# Reading a nanobody interface, substitution by substitution

The binder covers a patch of helices, strands and loops, mixing hydrophobic and charged side chains, on a glyoxalase/fosfomycin resistance/dioxygenase domain-containing protein from Pedobacter.

Target sequence: MSNVIRYASVYIQNETESISFYTQYLKFTFCENVKLGVDEEWWILRKDERAETGIILIKLSTKALSKSTLILHTHDCILAYCRLREAGATELSTPLYSSLGLSFSFYDPNGNKIMLLEERKYNDLEI

The binder is a 120-residue nanobody that starts as: DVQLVESGGGLVQAGGSLGLSCAASGTIFSYYTMGWYRQAPGKQREMVATSNSKGITFYADSAKGRFTISRDNAKNTVYLQMNSLKPEDTAVYYCNYFDSDDDDGFVFYWGQGTQVTVSS

Backbone model:
Amino acid sequence: MSNVIRYASVYIQNETESISFYTQYLKFTFCENVKLGVDEEWWILRKDERAETGIILIKLSTKALSKSTLILHTHDCILAYCRLREAGATELSTPLYSSLGLSFSFYDPNGNKIMLLEERKYNDLEI
Amino acid sequence: DVQLVESGGGLVQAGGSLGLSCAASGTIFSYYTMGWYRQAPGKQREMVATSNSKGITFYADSAKGRFTISRDNAKNTVYLQMNSLKPEDTAVYYCNYFDSDDDDGFVFYWGQGTQVTVSS
Repeated sequence: MSNVIRYASVYIQNETESISFYTQYLKFTFCENVKLGVDEEWWILRKDERAETGIILIKLSTKALSKSTLILHTHDCILAYCRLREAGATELSTPLYSSLGLSFSFYDPNGNKIMLLEERKYNDLEI
Repeated sequence: DVQLVESGGGLVQAGGSLGLSCAASGTIFSYYTMGWYRQAPGKQREMVATSNSKGITFYADSAKGRFTISRDNAKNTVYLQMNSLKPEDTAVYYCNYFDSDDDDGFVFYWGQGTQVTVSS
């Protein structure tokens, strides 16, 4: 038995606005809507309908104001940055290099932080 | 590259119907999503409807019950049937395509748009 991360989740206030953001800027696709009782609703997004992982957009009947950070992999951080600017995304941070790699962030319509990370390979250490 | 061509826009009376289509040509990868967005003058572009490669759909609240998205995967074409049109539906309608098998994950394709005008 092994535990793996299947979904990350964030709270949302409007499903149309939120699904549009994750679809338009991050290429997630809407896969399923799930109602959990009278006060919680899930909108499941994956990169495609066969992917085993993804994100869940959680809408609560009472307003949840919790903000989360999603850290997503990118193969090319600078290209992703440029593409998002061209697509009209605003408030993108300047790409920052660290020991983990190159990253930048921006925000979804609910105030959740999205960070794109191009991880540094250990090639220097594997010589 | 993918080229997107929207068609079917025009002038229609309130309460009427209009069908839009968008054909994608060029290199198409597997597992792609197509959708319709619209932009009225001075407004932000807003999502209307999406359809993934298996035909699973999502509709904005403004479109539910009036608009129907459908797709023909053999032709790489997406359709938007718009019924019970209102003057508020007046906008330029754009189709959008993205392919989830694209490794950079951020290449989006947009059409040039087609004008829909609904008169009262």

All structures and binding outcomes here are computed, not measured. Numbering runs sequentially along each chain and follows no antibody scheme. Each mutant is made from the best binder so far, called the template, and compared with it.

## 1. N52D

Problem: Is any binding penalty predicted from N52D?

Solution: Yes, a large one. In CDR2, binder N52 only grazes target T29, F30 and E49, and the mutant cannot be placed reliably. Repulsion between the new carboxylate and E49 is a plausible cause.

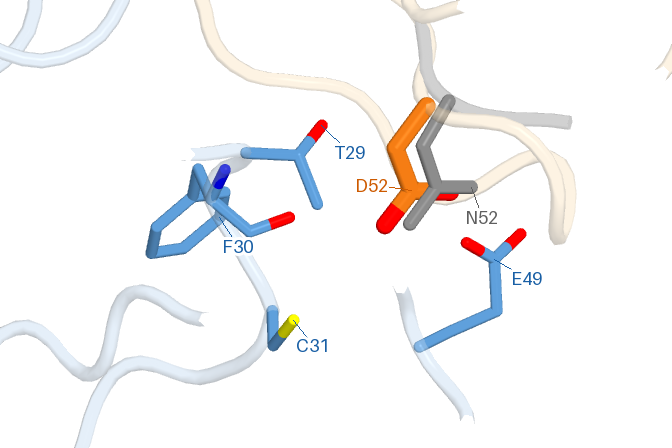
N52D is overlaid on the template's pose, with the old side chain gray, the new one orange, and target T29, F30, C31 and E49 blue. These views use one predicted model apiece and draw its polar contacts as dashes; a bond that most other predictions lack is treated as absent in the text.

## 2. Y31E

Problem: Say whether Y31E raises predicted binding.

Solution: It doesn't; it lowers it. Binder Y31, in CDR1, has no stable contact to lose, and the mutant's pose is uncertain. Contacts do not explain the result, though nearby target D48 and E49 may disfavor another acid.

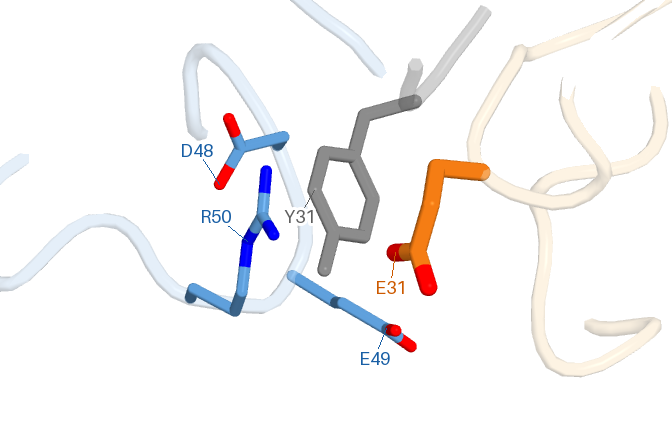
Y31E is shown with target D48, E49 and R50.

## 3. S100R

Problem: Report the expected binding outcome of S100R relative to the template.

Solution: Likely much impaired. In CDR3, binder S100 hydrogen-bonds to the backbone of target K47. The mutant has no dependable pose, perhaps because arginine is too long for a site that suits a small hydroxyl.

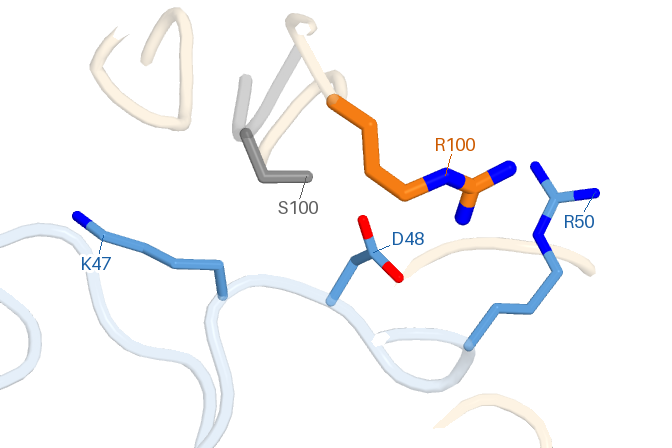
S100R is shown with target K47, D48 and R50.

## 4. F98L

Problem: Is F98L expected to increase affinity?

Solution: No; a large decrease is expected. Binder F98, in CDR3, rests against target T23 and K27, whereas the mutant's placement is unclear. Leucine is also hydrophobic, so the ring's size or flatness probably matters.

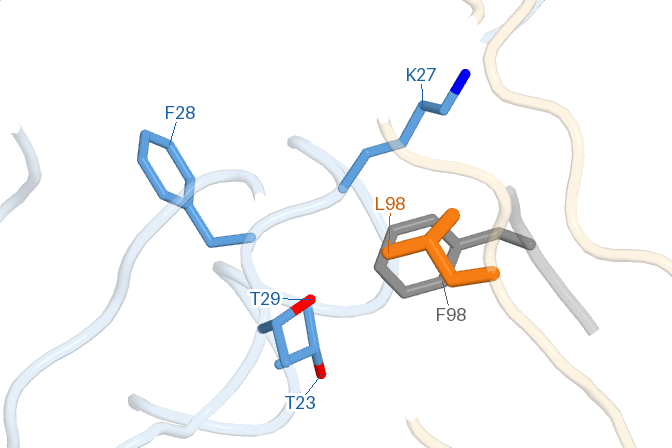
F98L is shown with target T23, K27, F28 and T29.

## 5. F108Q

Problem: Briefly, what is the expected effect of F108Q?

Solution: It is expected to diminish binding. Binder F108, in CDR3, lies against target Q24, Y25 and K27. The mutant's contacts cannot be assigned, but glutamine may give up the ring's packing with little in return.

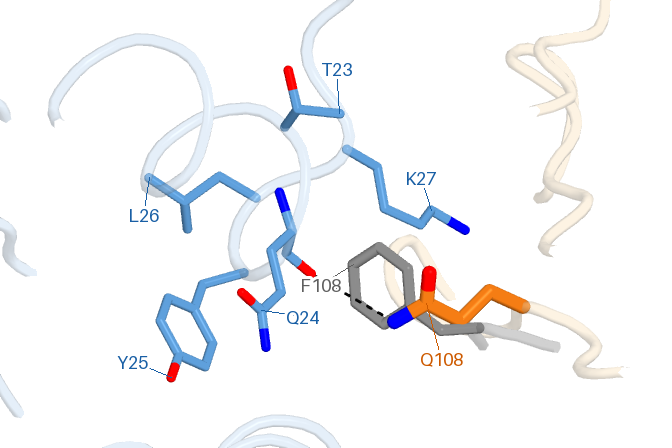
F108Q is shown with target T23 through K27.

## 6. F58V

Problem: Say what F58V does to the modelled interaction.

Solution: It loosens it greatly. In CDR2, binder F58 spans target E15, T16 and I19 on a helix and F30 and W43 on strands. Valine is probably too short to fill this partly hydrophobic site, and no trustworthy pose emerges.

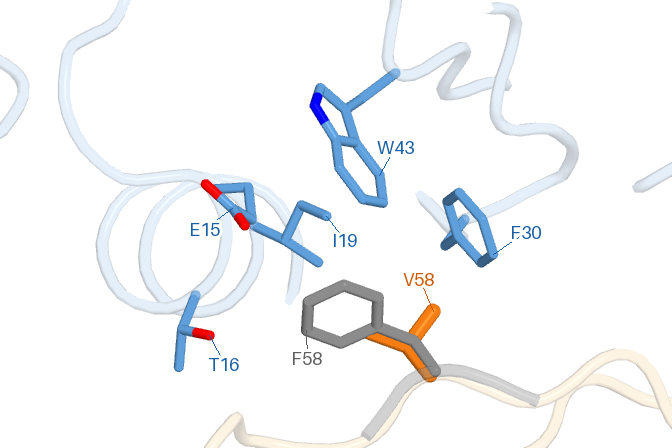
F58V is overlaid on the template's pose beside target E15, T16, I19, F30 and W43.

## 7. D103N

Problem: Does D103N carry a predicted binding penalty?

Solution: Yes, a heavy one. Binder D103, in CDR3, merely brushes target H75, and the mutant's pose is unresolved. The lost charge might affect loop shape, but the contacts offer no explanation.

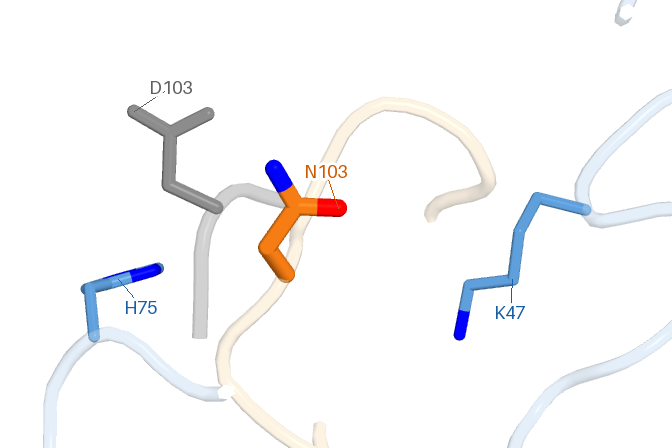
D103N is shown with target K47 and H75.

## 8. F98E

Problem: Say whether F98E raises computed binding.

Solution: It doesn't; it lowers it sharply. The binder loses the ring that meets target T23 and K27, and cannot be positioned with confidence. An acid here apparently cannot replace that packing, even near a lysine.

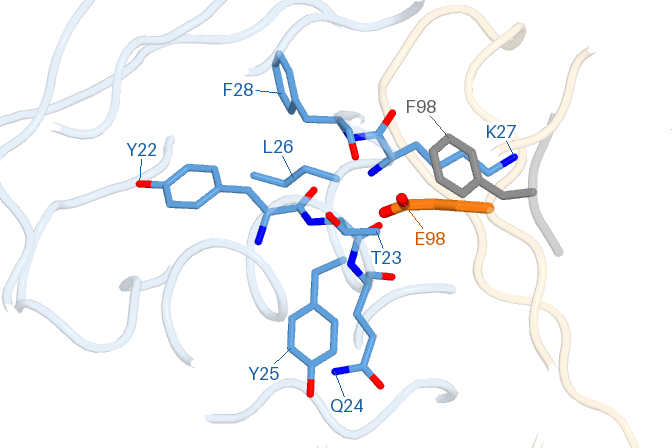
F98E is overlaid on the template's pose beside target Y22 through F28.

## 9. F108D

Problem: Report the expected binding outcome of F108D.

Solution: Likely improved, and this mutant becomes the template. Where binder F108 touches target Q24, Y25 and K27, D108 touches only K27 but forms a salt bridge with it. Since neutral glutamine fares worse here, the charge probably makes the difference. Elsewhere, binder D102 loses its salt bridge and V107 its backbone hydrogen bond to that same lysine, while binder S100 gains contact with target D48.

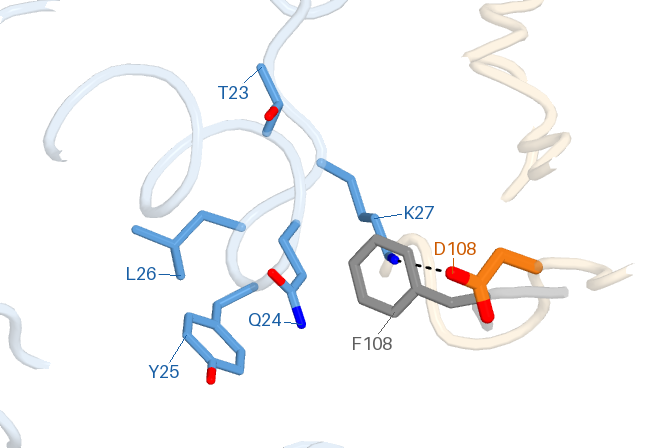
F108D is shown with target T23 through K27.

## 10. F58L

Problem: Is F58L expected to increase affinity?

Solution: No; a steep decrease is expected. In this template, binder F58 nestles against target E15, T16, I19 and F30. Leucine leaves the pose in doubt, suggesting that a branched hydrophobe, even one longer than valine, cannot mimic the ring.

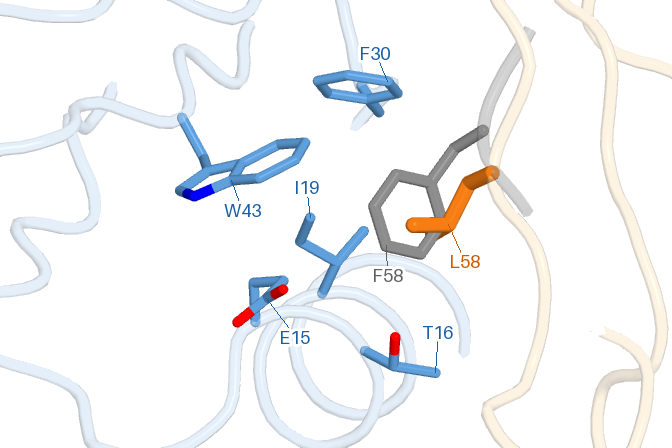
F58L is shown with target E15, T16, I19, F30 and W43.

## 11. F58A

Problem: In short, how is F58A expected to affect binding?

Solution: It is expected to diminish binding greatly. A methyl group replaces the binder ring that covers target E15, T16, I19 and F30, presumably leaving a gap. As with valine and leucine, no reliable pose results.

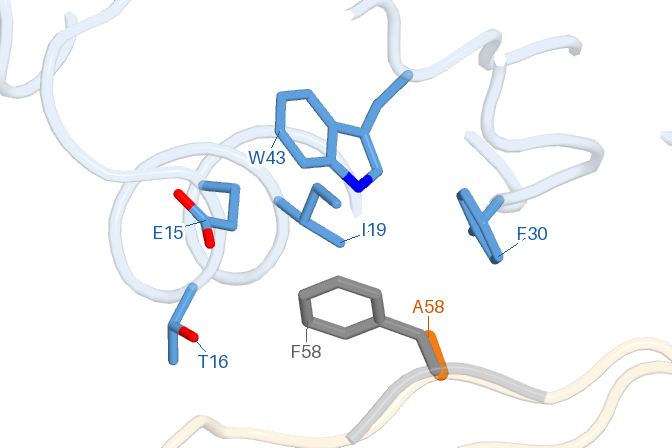
F58A is overlaid on the template's pose beside target E15, T16, I19, F30 and W43.

## 12. T33A and S53V

Problem: Say what T33A and S53V together do to the predicted interaction.

Solution: They loosen it severely. Binder T33, in CDR1, hydrogen-bonds to target T29, and binder S53, in CDR2, to target E49. Both hydroxyls disappear and the pose becomes uncertain. Either loss, or both, could be responsible.

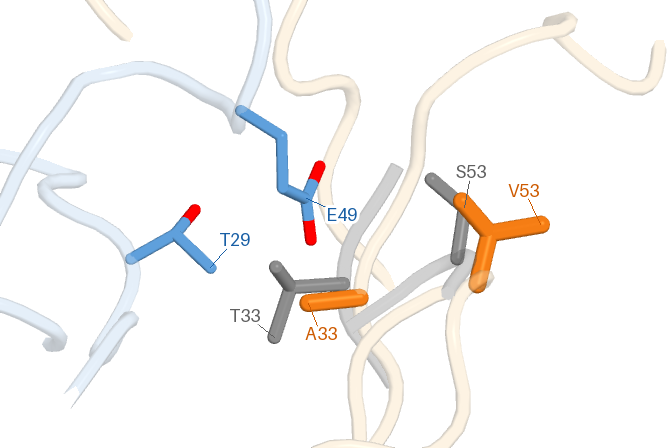
T33A and S53V are shown with target T29 and E49.

## 13. F98Y

Problem: Any predicted binding penalty from F98Y?

Solution: None; it's a bonus, and the mutant becomes the template. Binder Y98 keeps phenylalanine's contact with target K27 and adds a hydrogen bond to the backbone of target F28. Binder S100 also gains contact with target K47. Unlike leucine or glutamate, tyrosine preserves the ring, and its hydroxyl probably helps anchor it.

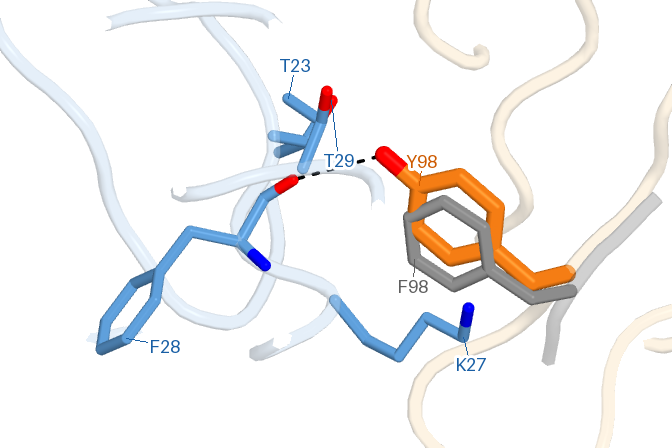
F98Y is shown with target T23, K27, F28 and T29.

## 14. T57A and G105I

Problem: Report the expected binding outcome of T57A with G105I.

Solution: Likely improved, and both substitutions enter the template. Binder position 57, in CDR2, only skims target F30 before and after. In CDR3, G105 hardly reaches target K27, whereas I105 settles against target H75, D76, L79 and A80, where a loop meets a helix. Binder F106 trades target R83 for L26 and K27. Isoleucine's added nonpolar surface is a plausible explanation, but neither substitution is tested alone.

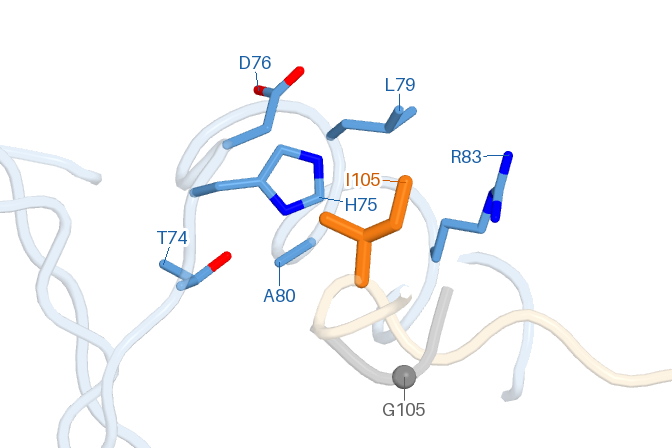
G105I is shown with the old binder overlaid on the new pose, beside target T74, H75, D76, L79, A80 and R83.

## 15. Y98D

Problem: Is Y98D expected to increase affinity?

Solution: No; a large decrease is expected. Binder D98 still touches target K27 but lacks the hydrogen bond to target F28. Binder I105 loses target H75 and D76, and binder F106 shifts from target K27 to R83, suggesting that the ring helps position the rest of CDR3.

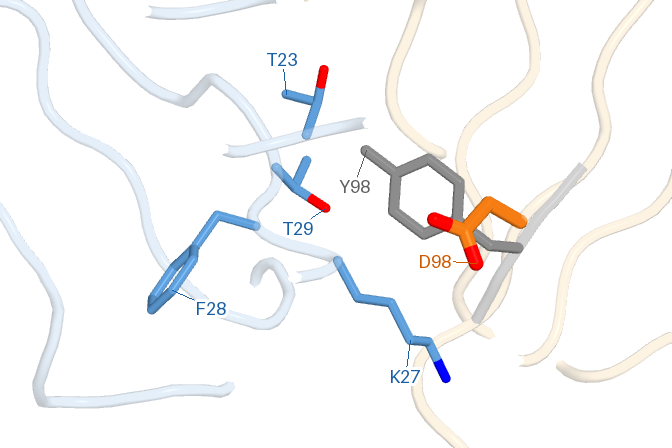
Y98D is shown with target T23, K27, F28 and T29.

## 16. S30R

Problem: What is the expected effect of S30R?

Solution: It is expected to leave binding about the same, so the template stays. Neither serine nor arginine makes a lasting target contact from this CDR1 position.

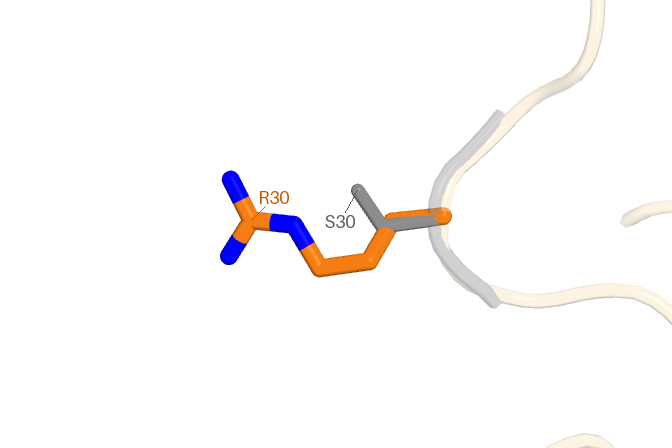
S30R is shown with no target residue close enough to draw.

## 17. Y98P

Problem: Say what Y98P does to the modelled interaction.

Solution: It loosens it greatly. Proline keeps neither the contact with target K27 nor the hydrogen bond to target F28. Binder I56 also parts from target C31, and binder S100 from target D48. Besides removing the aromatic ring, proline may distort the backbone.

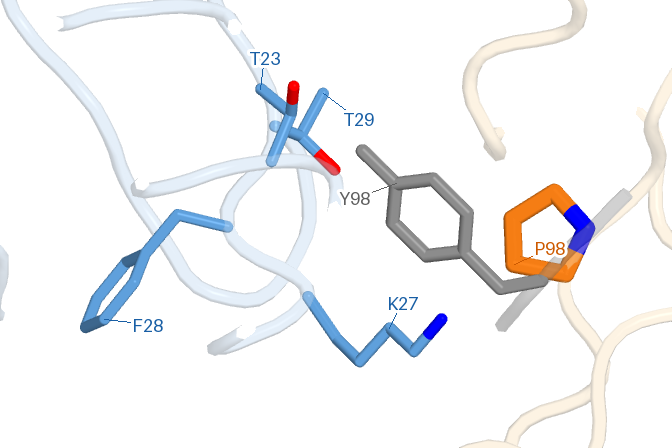
Y98P is shown with target T23, K27, F28 and T29.

## 18. A57T and D108F

Problem: Is any binding penalty predicted from A57T with D108F?

Solution: Yes, a large one. Both substitutions restore starting residues. Binder position 57 remains marginal to target F30, while binder F108 meets target Q24 and K27 without the salt bridge. Binder Y31 loses contact with target D48, and binder D61 and S100 lose hydrogen bonds to target T16 and D48. New contacts from binder M47, D99 and S100 to target T16, K27 and K47, respectively, apparently do not compensate. The result agrees with mutant 9, although A57T may contribute.

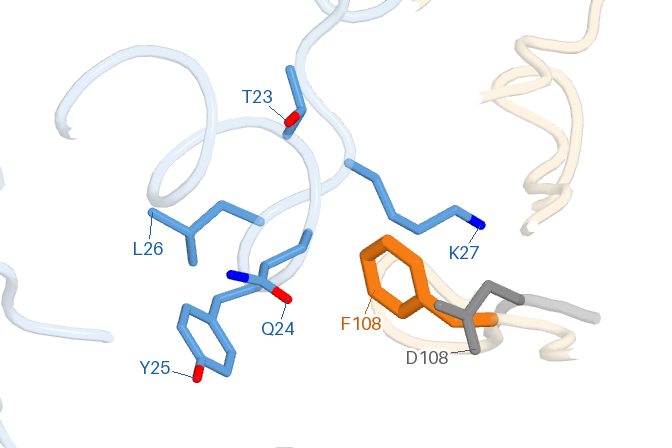
D108F is shown with target T23 through K27.

## What this target wants

The best design is mutant 14, which carries T57A, F98Y, G105I and F108D. It is predicted to bind far better than the start, with a confidently modelled interface.

Final sequence: DVQLVESGGGLVQAGGSLGLSCAASGTIFSYYTMGWYRQAPGKQREMVATSNSKGIAFYADSAKGRFTISRDNAKNTVYLQMNSLKPEDTAVYYCNYYDSDDDDIFVDYWGQGTQVTVSS

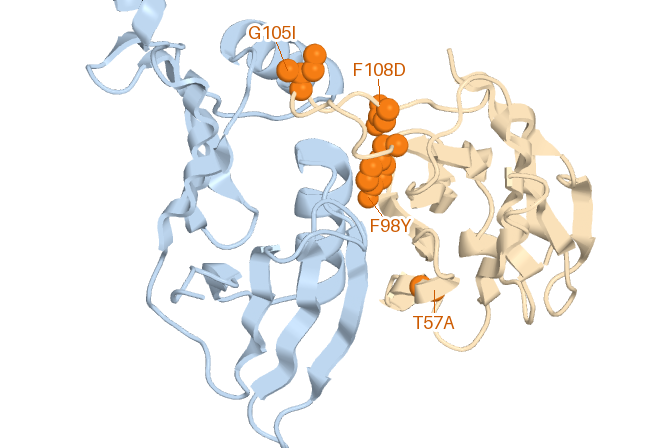
The final complex shows the target in pale blue, the binder in pale orange, and side chains that differ from the start as orange spheres.

The predictions favor two aromatic anchors on the binder: F58 against target I19, F30 and W43, and Y98 against target K27, with a hydrogen bond to the F28 backbone. They also favor an acid at binder position 108 to pair with that lysine. Hydrophobic binder residues I105 and F106 cover the helix around target A80, although the evidence for I105 comes jointly with T57A.

Small polar side chains appear to suit the strand and loop nearby. Binder T33, N52, S53 and S100 hydrogen-bond to target T29, the F30 backbone, E49 and D48, respectively. Binder D104 adds hydrogen bonds along target H73 to H75, and framework K64 pairs with target E15.

In the binder, the predictions disfavor losing the ring at 58 or 98, adding acids at 31 or 52, placing arginine at 100 or glutamine at 108, replacing D103 with asparagine, and removing the hydroxyls at 33 and 53 together. Charge seems to need precise placement: aspartate touches target K27 from either 98 or 108, but is predicted to help only from 108.